Side-chain replacements in a minibinder against a bacterial 2',3'-cyclic-nucleotide 2'-phosphodiesterase

Target sequence: MQLVSVLKEKTPVVFVDFHAEATSEKIAMGRFLDGKVSAVVGTHTHVQTADEQIFPGGTAFLCDVGFTGAHESVIGRRIEPVLKRFVSGLPQRFEVADEDVRFSAVLITVDDITGKSTAIERIFEKLES

Starting binder sequence: MKFSDDEVKTIKLAKKIFKKILKEKDDDNEIELLTFDGGDDRRIVFTSKNGDFFVVYLDNVDV

The two are predicted to dock like this:
């Protein structure tokens, strides 16, 4: 069991970040921890999933939060060097992309007396320059 | 933990967005940055007095 020690000592709020290869492992961990932690979130593909929910025991869940950064990109990196690496197999220096910046996040509201989540909202916002 | 210049820009952006969200909710826009222990994935968490948690992942993965 990967329990992240992000819990502040002054509150029953427990936040679990779970990185797993398989979607089934992420969902199973969320169900196992339901009622035991405030939230189970994570990332692997860095593409936000639309499966936000609060389980019956009060645990918020989202399979993948996604990434924040430039989305005219390959996961935040300029497209051309990444494609050149894939096509040629030769080393490339990847550069941070800067176009189409989007904010990918999750907002979780937790009752800090009980440690149970009462709301979860996905955020995916294009930012105008 | 040290953040790169690009990561600092993302953190500032995330903070600005979270403050905007709190203002729209007519919530207190005092926020605190929390960092996660032991992660290979770089993540940031902002929290507010009213129990909001705002989770963002930085783009530091291998491509």
């Amino acid at each position: 069991m990967q329990l992240v020690s992000v819990l502040k000592e002054k509150t029953p709020v427990v936040f679990v970040d779970f990185h797993a290869e398989a979607t089934s492992e992420k969902i199973a961990m969320g169900r196992f921890l339901d009622g035991k932690v405030s939230a189970v979130v994570g990332t692997h593909t860095h593409v936000q999933t639309a499966d936000e929910q609060i389980f019956p025991g009060g645990t918020a869940f989202l399979c993948d939060v996604g990434f924040t950064g430039a989305h005219e990109s390959v996961i935040g990196r300029r497209i051309e060097p990444v494609l050149k690496r894939f096509v040629s197999g030769l080393p490339q220096r990847f550069e941070v992309a800067d176009e189409d910046v989007r904010f990918s996040a999750v907002l979780i509201t937790v009752d800090d007396i009980t440690g149970k989540s009462t709301a979860i909202e996905r955020i995916f916002e294009k930012l105008e320059s | 933990m040290k953040f790169s210049d690009d990561e600092v820009k993302t953190i500032k952006l995330a903070k600005k967005i979270f403050k905007k969200i709190l203002k729209e909710k007519d919530d207190d826009n005092e926020i605190e940055l929390l960092t996660f222990d032991g992660g290979d994935d770089r993540r940031i968490v902002f929290t507010s007095k009213n129990g909001d948690f705002f989770v963002v992942y930085l783009d530091n993965v291998d491509v």

The site lies along a target strand that includes Val106 and Ile108, which pair with the third strand of the 63-residue binder through backbone hydrogen bonds. The binder's first helix covers target Phe103, Leu107 and Leu127, while its Asp41, Arg43 and Tyr57 meet a polar patch around target Asp17 and His19. All structures and binding effects described here are predicted by computation, not measured.

The first round combines T10Q, K25Q and D59N. In the binder, helix residue Thr10 rests on target Thr68, Lys25 grazes target Thr109, and loop residue Asp59 lies against target Phe67. Predicted affinity is lower, and the starting design stays. Asn59 keeps its contact, but neither glutamine holds one, and binder Asp41 loses its hydrogen bond to target His19. The cost cannot be assigned to any one replacement.

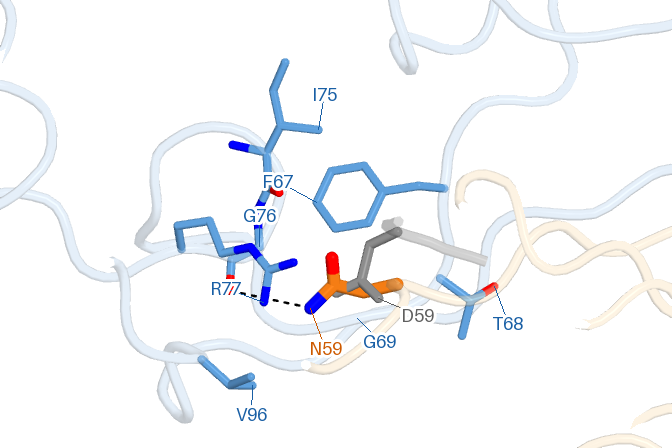
D59N near target Phe67, Thr68 and Ile75, with the old side chain in gray, the new one in orange and target residues in blue. Only one of the repeated predictions is pictured each time, with dashes for its possible hydrogen bonds; only those that persist from model to model count as bonds in the text.

Next, T35I changes a loop threonine with no steady target contact. The variant has lower predicted affinity and is dropped. Ile35 also stays clear of the target, while neighboring binder Phe36 leaves target Asp17 and new hydrogen bonds appear elsewhere. Any effect is probably indirect, through the loop's shape.

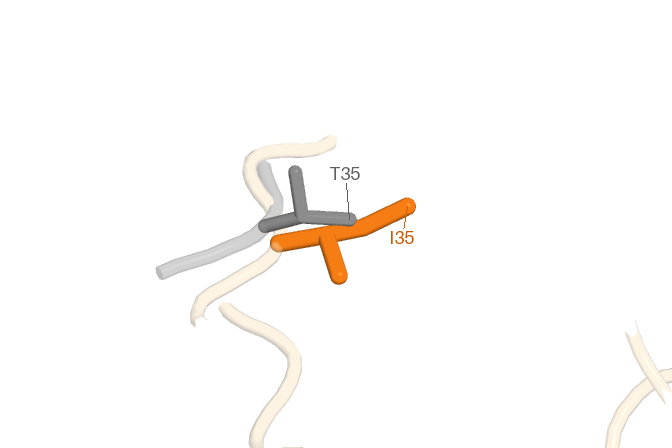
T35I, with no target residue close enough to draw.

D52F replaces a third-strand aspartate that hydrogen-bonds to target Thr109. Predicted affinity is higher, making this the best design so far. Phe52 lies against Thr109, binder Leu13 reaches target Phe103, and binder Lys25 forms a salt bridge with target Glu121, although binder Phe36 loses contacts. An aromatic ring may suit this partly nonpolar surface better than a carboxylate, which is costly to remove from water.

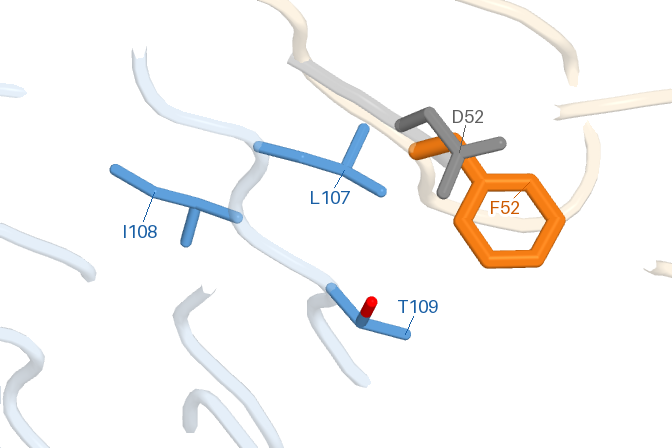
D52F beside target Leu107, Ile108 and Thr109.

Two positions along, F54R replaces a ring nestled among target Phe103, Ala105, Leu107 and Ile123. The result is a much lower predicted affinity, so Phe54 stays. The binder shifts, and Arg54 touches Leu107 and hydrogen-bonds to target Thr109 but leaves the rest of the patch. A charged group is probably poorly accommodated in such hydrophobic surroundings.

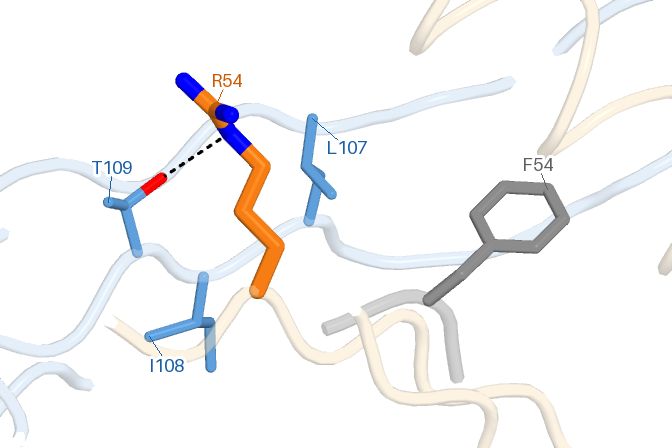
F54R near target Leu107, Ile108 and Thr109, with the old binder superposed on the new pose.

G51E adds a side chain to a strand glycine whose backbone hydrogen-bonds to target Val110. Predicted affinity is essentially unchanged, and the replacement is not kept. Glu51 makes the same backbone bond, and its side chain finds no partner.

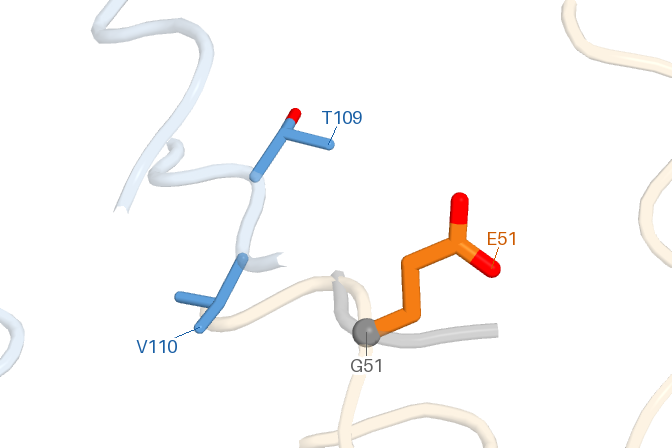
G51E beside target Thr109 and Val110.

F54Y adds a hydroxyl to the ring that sits among target Phe103, Ala105, Leu107 and Ile123. Predicted affinity is far lower, and the variant is discarded. Tyr54 holds no steady contact, the binder moves, and its Gly51 loses the backbone bond to target Val110. Together with the arginine result, this suggests a snug nonpolar site with little room for a longer side chain or a polar tip.

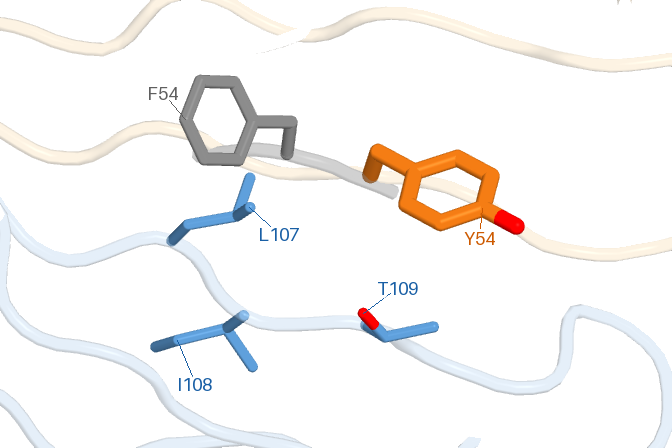
F54Y near target Leu107, Ile108 and Thr109, with the old binder superposed on the new pose.

On the helix, K20R replaces a lysine that has no lasting target contact. This gives higher predicted affinity and becomes the best design so far. Arg20 forms a salt bridge with target Glu125, and binder Ile21 settles against target Ile123. Since the charge is the same, the gain likely reflects arginine's reach and its broad guanidinium group, which pairs well with a carboxylate.

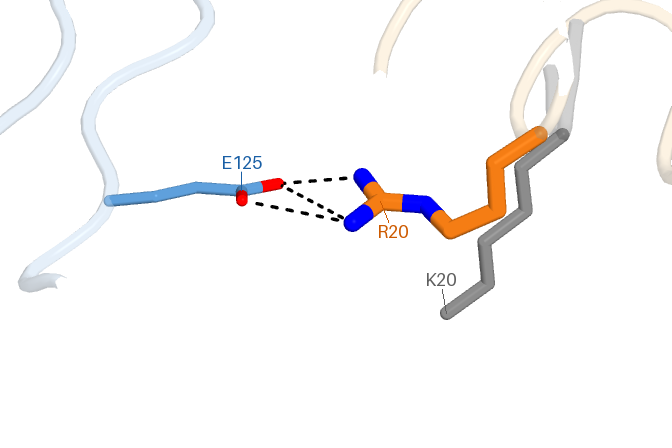
K20R with target Glu125.

E30P places proline at a loop position that does not engage the target. Predicted affinity is about the same, and Glu30 is retained. Pro30 makes no contact either, and the loop appears to tolerate its rigidity.

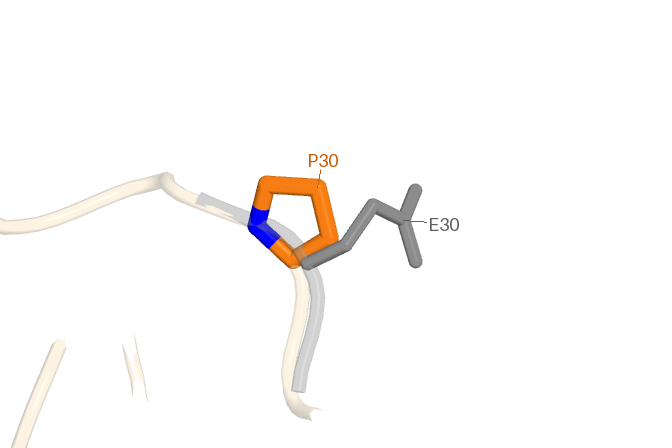
E30P, with no target residue within drawing range.

D41L replaces the loop aspartate that hydrogen-bonds to target His19 and touches target Thr43. Predicted affinity is much lower, and Asp41 stays. Leu41 lies against target His19 and His46, but the binder shifts, and its Gly51 and Phe52 lose their holds on target Val110 and Thr109. Leucine cannot accept a side-chain hydrogen bond, so a polar anchor that helps position the binder is probably lost.

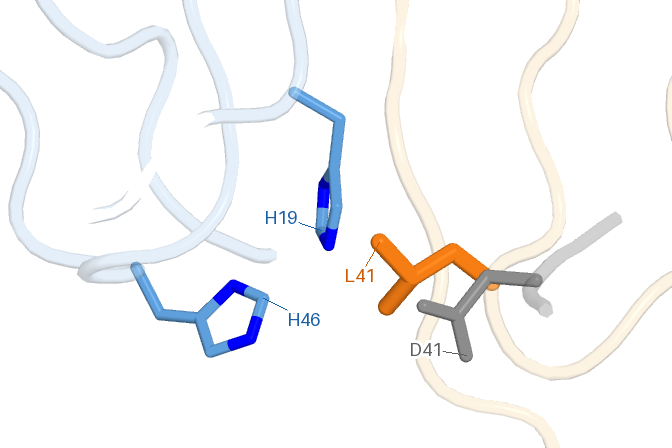
D41L with target His19 and His46, the old binder superposed on the new pose.

K25G removes the helix lysine now paired with target Glu121. Predicted affinity is far lower, and the replacement is set aside. No reliable bound arrangement emerges, so new contacts cannot be described. The missing salt bridge and glycine's tendency to loosen a helix may both contribute.

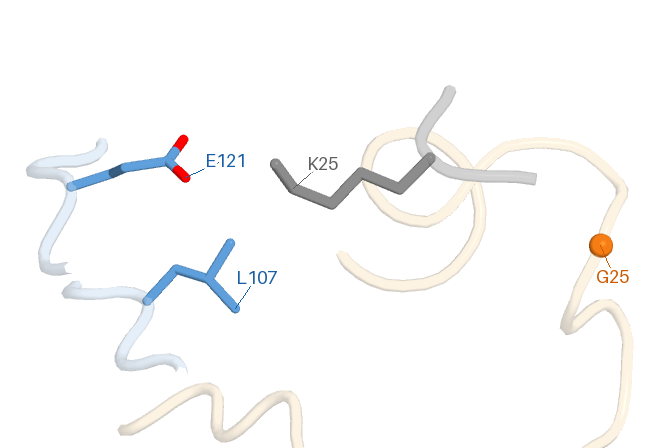
K25G near target Leu107 and Glu121, with the variant superposed on the earlier design's pose.

In the second strand, F46L shrinks a side chain with no steady target contact. There is no appreciable change in predicted affinity, and Phe46 remains. Leu46 likewise stays off the target, and either hydrophobic residue seems to serve.

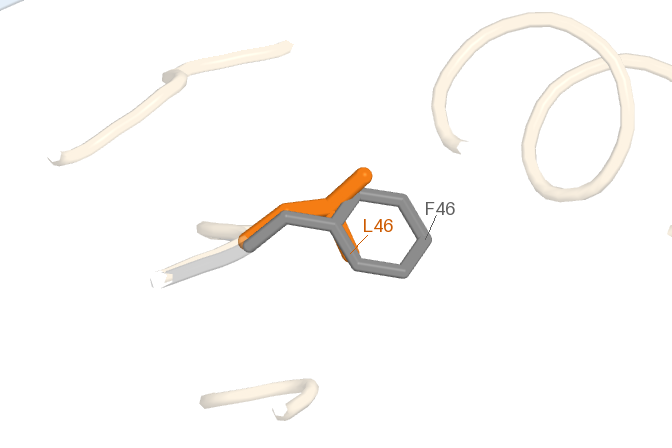
F46L, with no target residue near enough to show.

V61I enlarges a residue in the C-terminal loop that touches target His46. Predicted affinity holds level, so Val61 is kept. Ile61 additionally reaches target Phe67 and Ile75, and its backbone hydrogen-bonds to target Arg77. The added contacts do not explain the flat result.

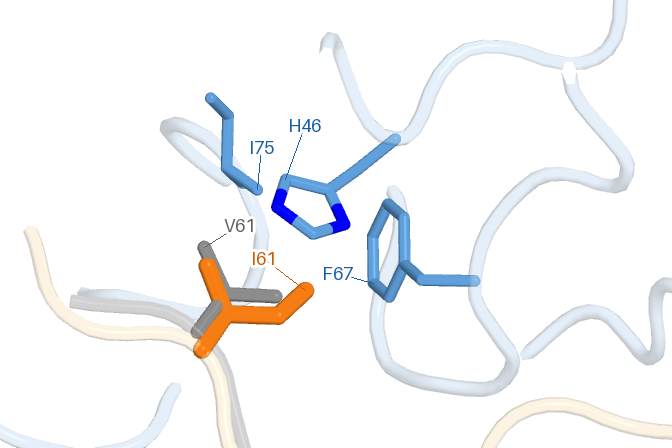
V61I among target His46, Phe67 and Ile75.

I17M replaces a helix isoleucine that rests on target Phe103. Lower predicted affinity follows, and Ile17 stays. Met17 still touches Phe103 and extends to target Glu125, but binder Ile21 loses target Ile123. The longer, more flexible side chain may let the helix sit less snugly.

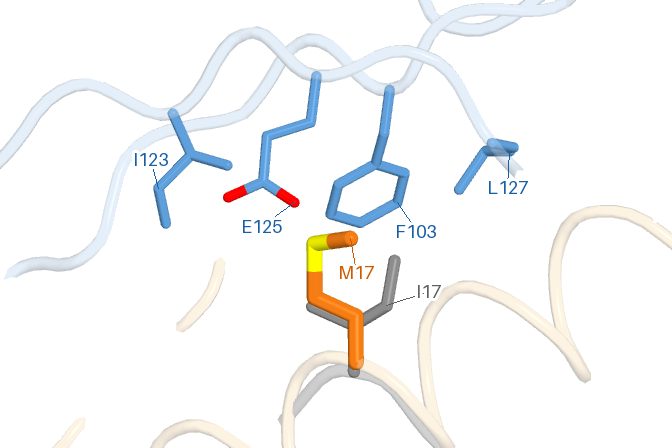
I17M with target Phe103, Ile123, Glu125 and Leu127.

The next round combines F53Y, V55I and D62N. On the paired strand, binder Phe53 touches target Leu7, Val13, Phe15 and Val110, and binder Val55 touches target Phe15 and Val106. Loop residue Asp62 forms a salt bridge with target Arg77. Predicted affinity is higher, and all three enter the best design so far. Tyr53 gives up Leu7 but adds a hydrogen bond to target Asp112, while Ile55 keeps valine's partners, and both preserve the backbone pairing. Asn62 trades the salt bridge for hydrogen bonds to the backbone of target Thr68, Ala70 and Ala97, and touches target Val96. The new polar contacts plausibly help, but no replacement is tested alone.

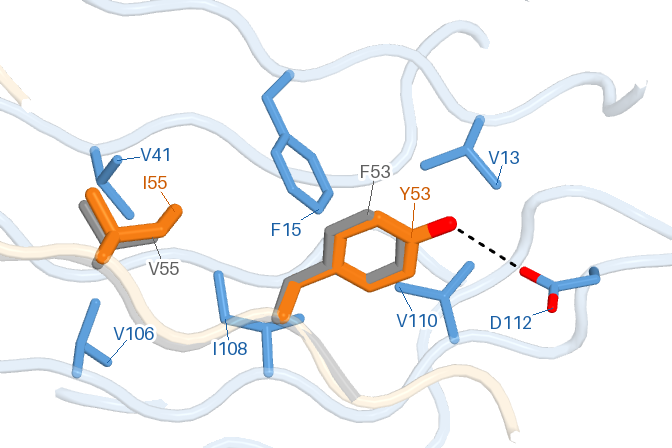
F53Y and V55I with target Val13, Phe15, Val106, Ile108, Val110 and Asp112.

R20N, I21V and N60Q are then made together. On the binder's helix, Arg20 pairs with target Glu125 and Ile21 touches target Ile123. Loop residue Asn60 hydrogen-bonds to target His46 and lies against target Phe67 and Ile75. The combination has lower predicted affinity and is not adopted. Asn20 and Gln60 hold no steady contacts, and Val21 touches target Leu107 instead. Losing the salt bridge fits the earlier benefit of arginine, though the three effects cannot be separated.

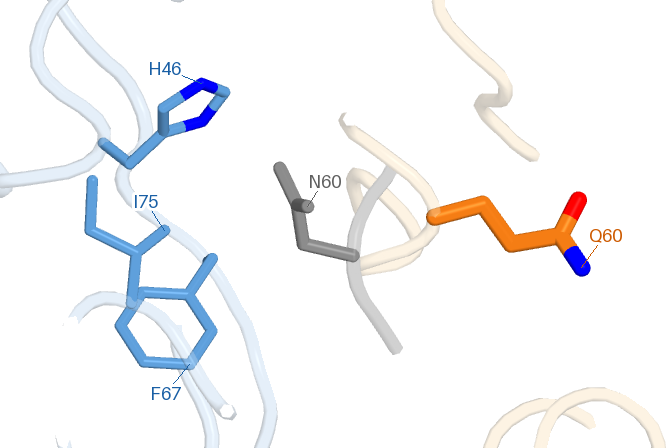
N60Q near target His46, Phe67 and Ile75.

L58Y replaces a loop leucine, just past the paired strand, that has no steady target contact. Predicted affinity is much lower, and Leu58 stays. Tyr58 only brushes target Thr68, while binder Thr10, Tyr53 and Asp59 lose contacts with target Thr68, Asp112 and His46, respectively. The bulkier ring may disturb the binder's own packing, although its direct contacts leave the size of the loss unexplained.

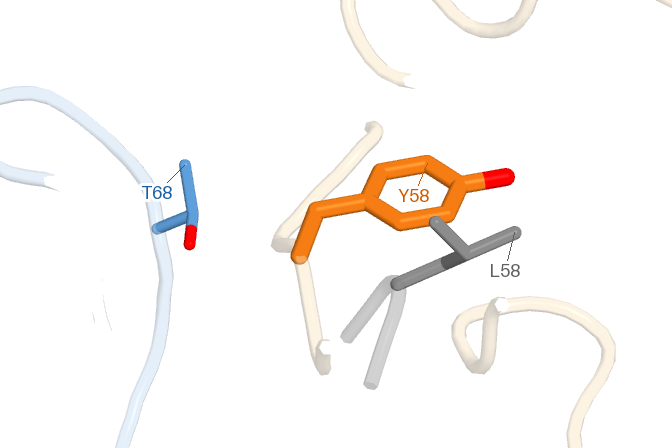
L58Y near target Thr68.

G38E changes a loop glycine that holds no contact with the target. Predicted affinity is much the same, and the glycine is kept. Glu38 merely grazes target Leu3 and probably remains mostly in water.

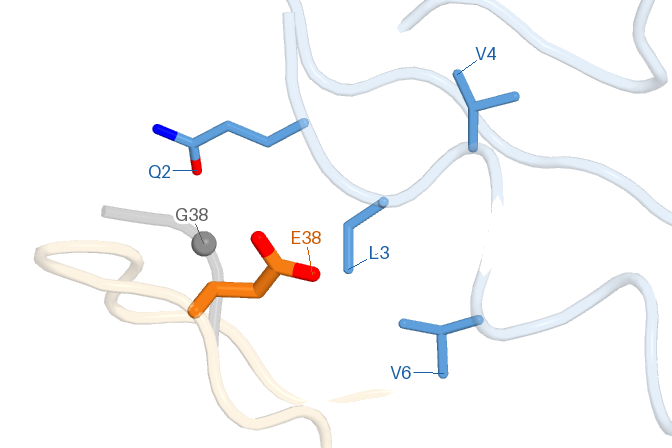
G38E near target Gln2, Leu3, Val4 and Val6.

G39L replaces the adjacent glycine, also without a steady contact. Here predicted affinity is lower, so Gly39 remains. Leu39 finds no partner, and binder Asn60 loses target Ile75. The contacts say little about the cause, but the loop may need glycine's backbone freedom.

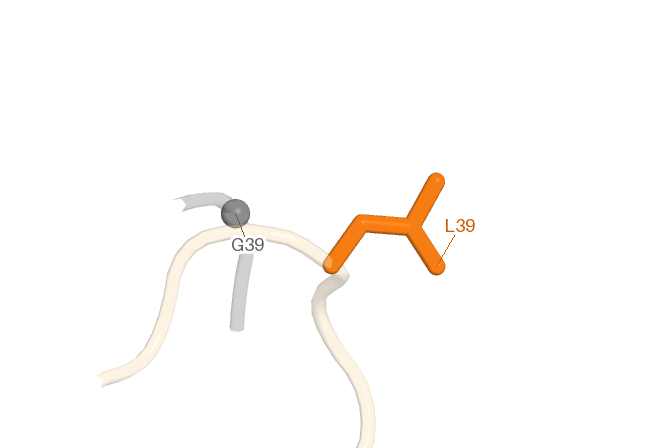
G39L, with the old binder superposed on the new pose and no target residue close enough to draw.

D37P replaces an aspartate in the same loop, again with no lasting target contact. The replacement leaves predicted affinity roughly unchanged and is not carried forward. Pro37 stays off the target, and a new contact between binder Phe36 and target Val4 brings no evident benefit.

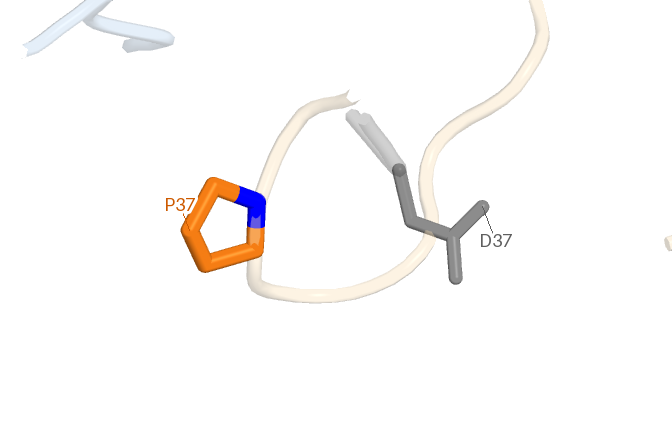
D37P, with no target residue close enough to show.

The best design overall carries K20R, D52F, F53Y, V55I and D62N. Its predicted affinity is much higher than that of the starting design, and its interface is modelled with confidence.

Final binder sequence: MKFSDDEVKTIKLAKKIFKRILKEKDDDNEIELLTFDGGDDRRIVFTSKNGFYFIVYLDNVNV

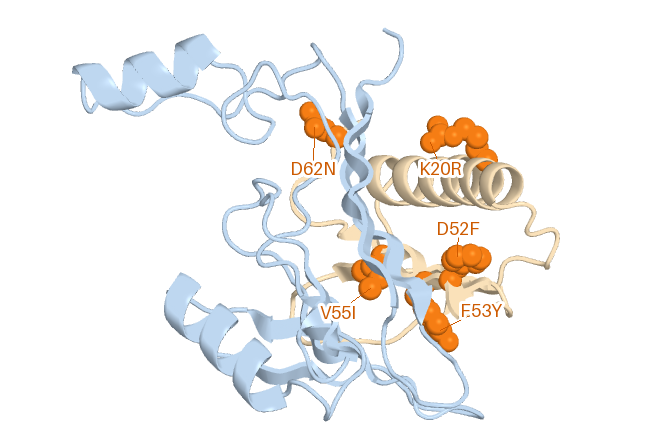
The final complex, with the target in pale blue, the binder in pale orange and side chains that differ from the start as orange spheres.

The predictions favor a binder strand paired with the target backbone at Val106, Ile108 and Val110 and lined with hydrophobic side chains. Binder position 54 prefers phenylalanine, position 52 does better with phenylalanine than aspartate, and Tyr53 and Ile55 fit against target Phe15. On the binder's helix, nonpolar Leu13, Ala14, Ile17, Phe18 and Ile21 cover the patch around target Phe103, Leu107 and Ile123, flanked by positively charged Arg20 and Lys25 facing target Glu125 and Glu121. The polar region around target Asp17 and His19 is matched by binder Asp41, Arg43 and Tyr57, while binder Asn60 and Asn62 hydrogen-bond to target loops, though their separate contributions are untested.

The predictions disfavor a charged or polar tip at binder position 54, leucine at 41, glycine at 25 and methionine at 17. They also disfavor added bulk at 35, 39 and 58, even though those positions make little or no contact with the target.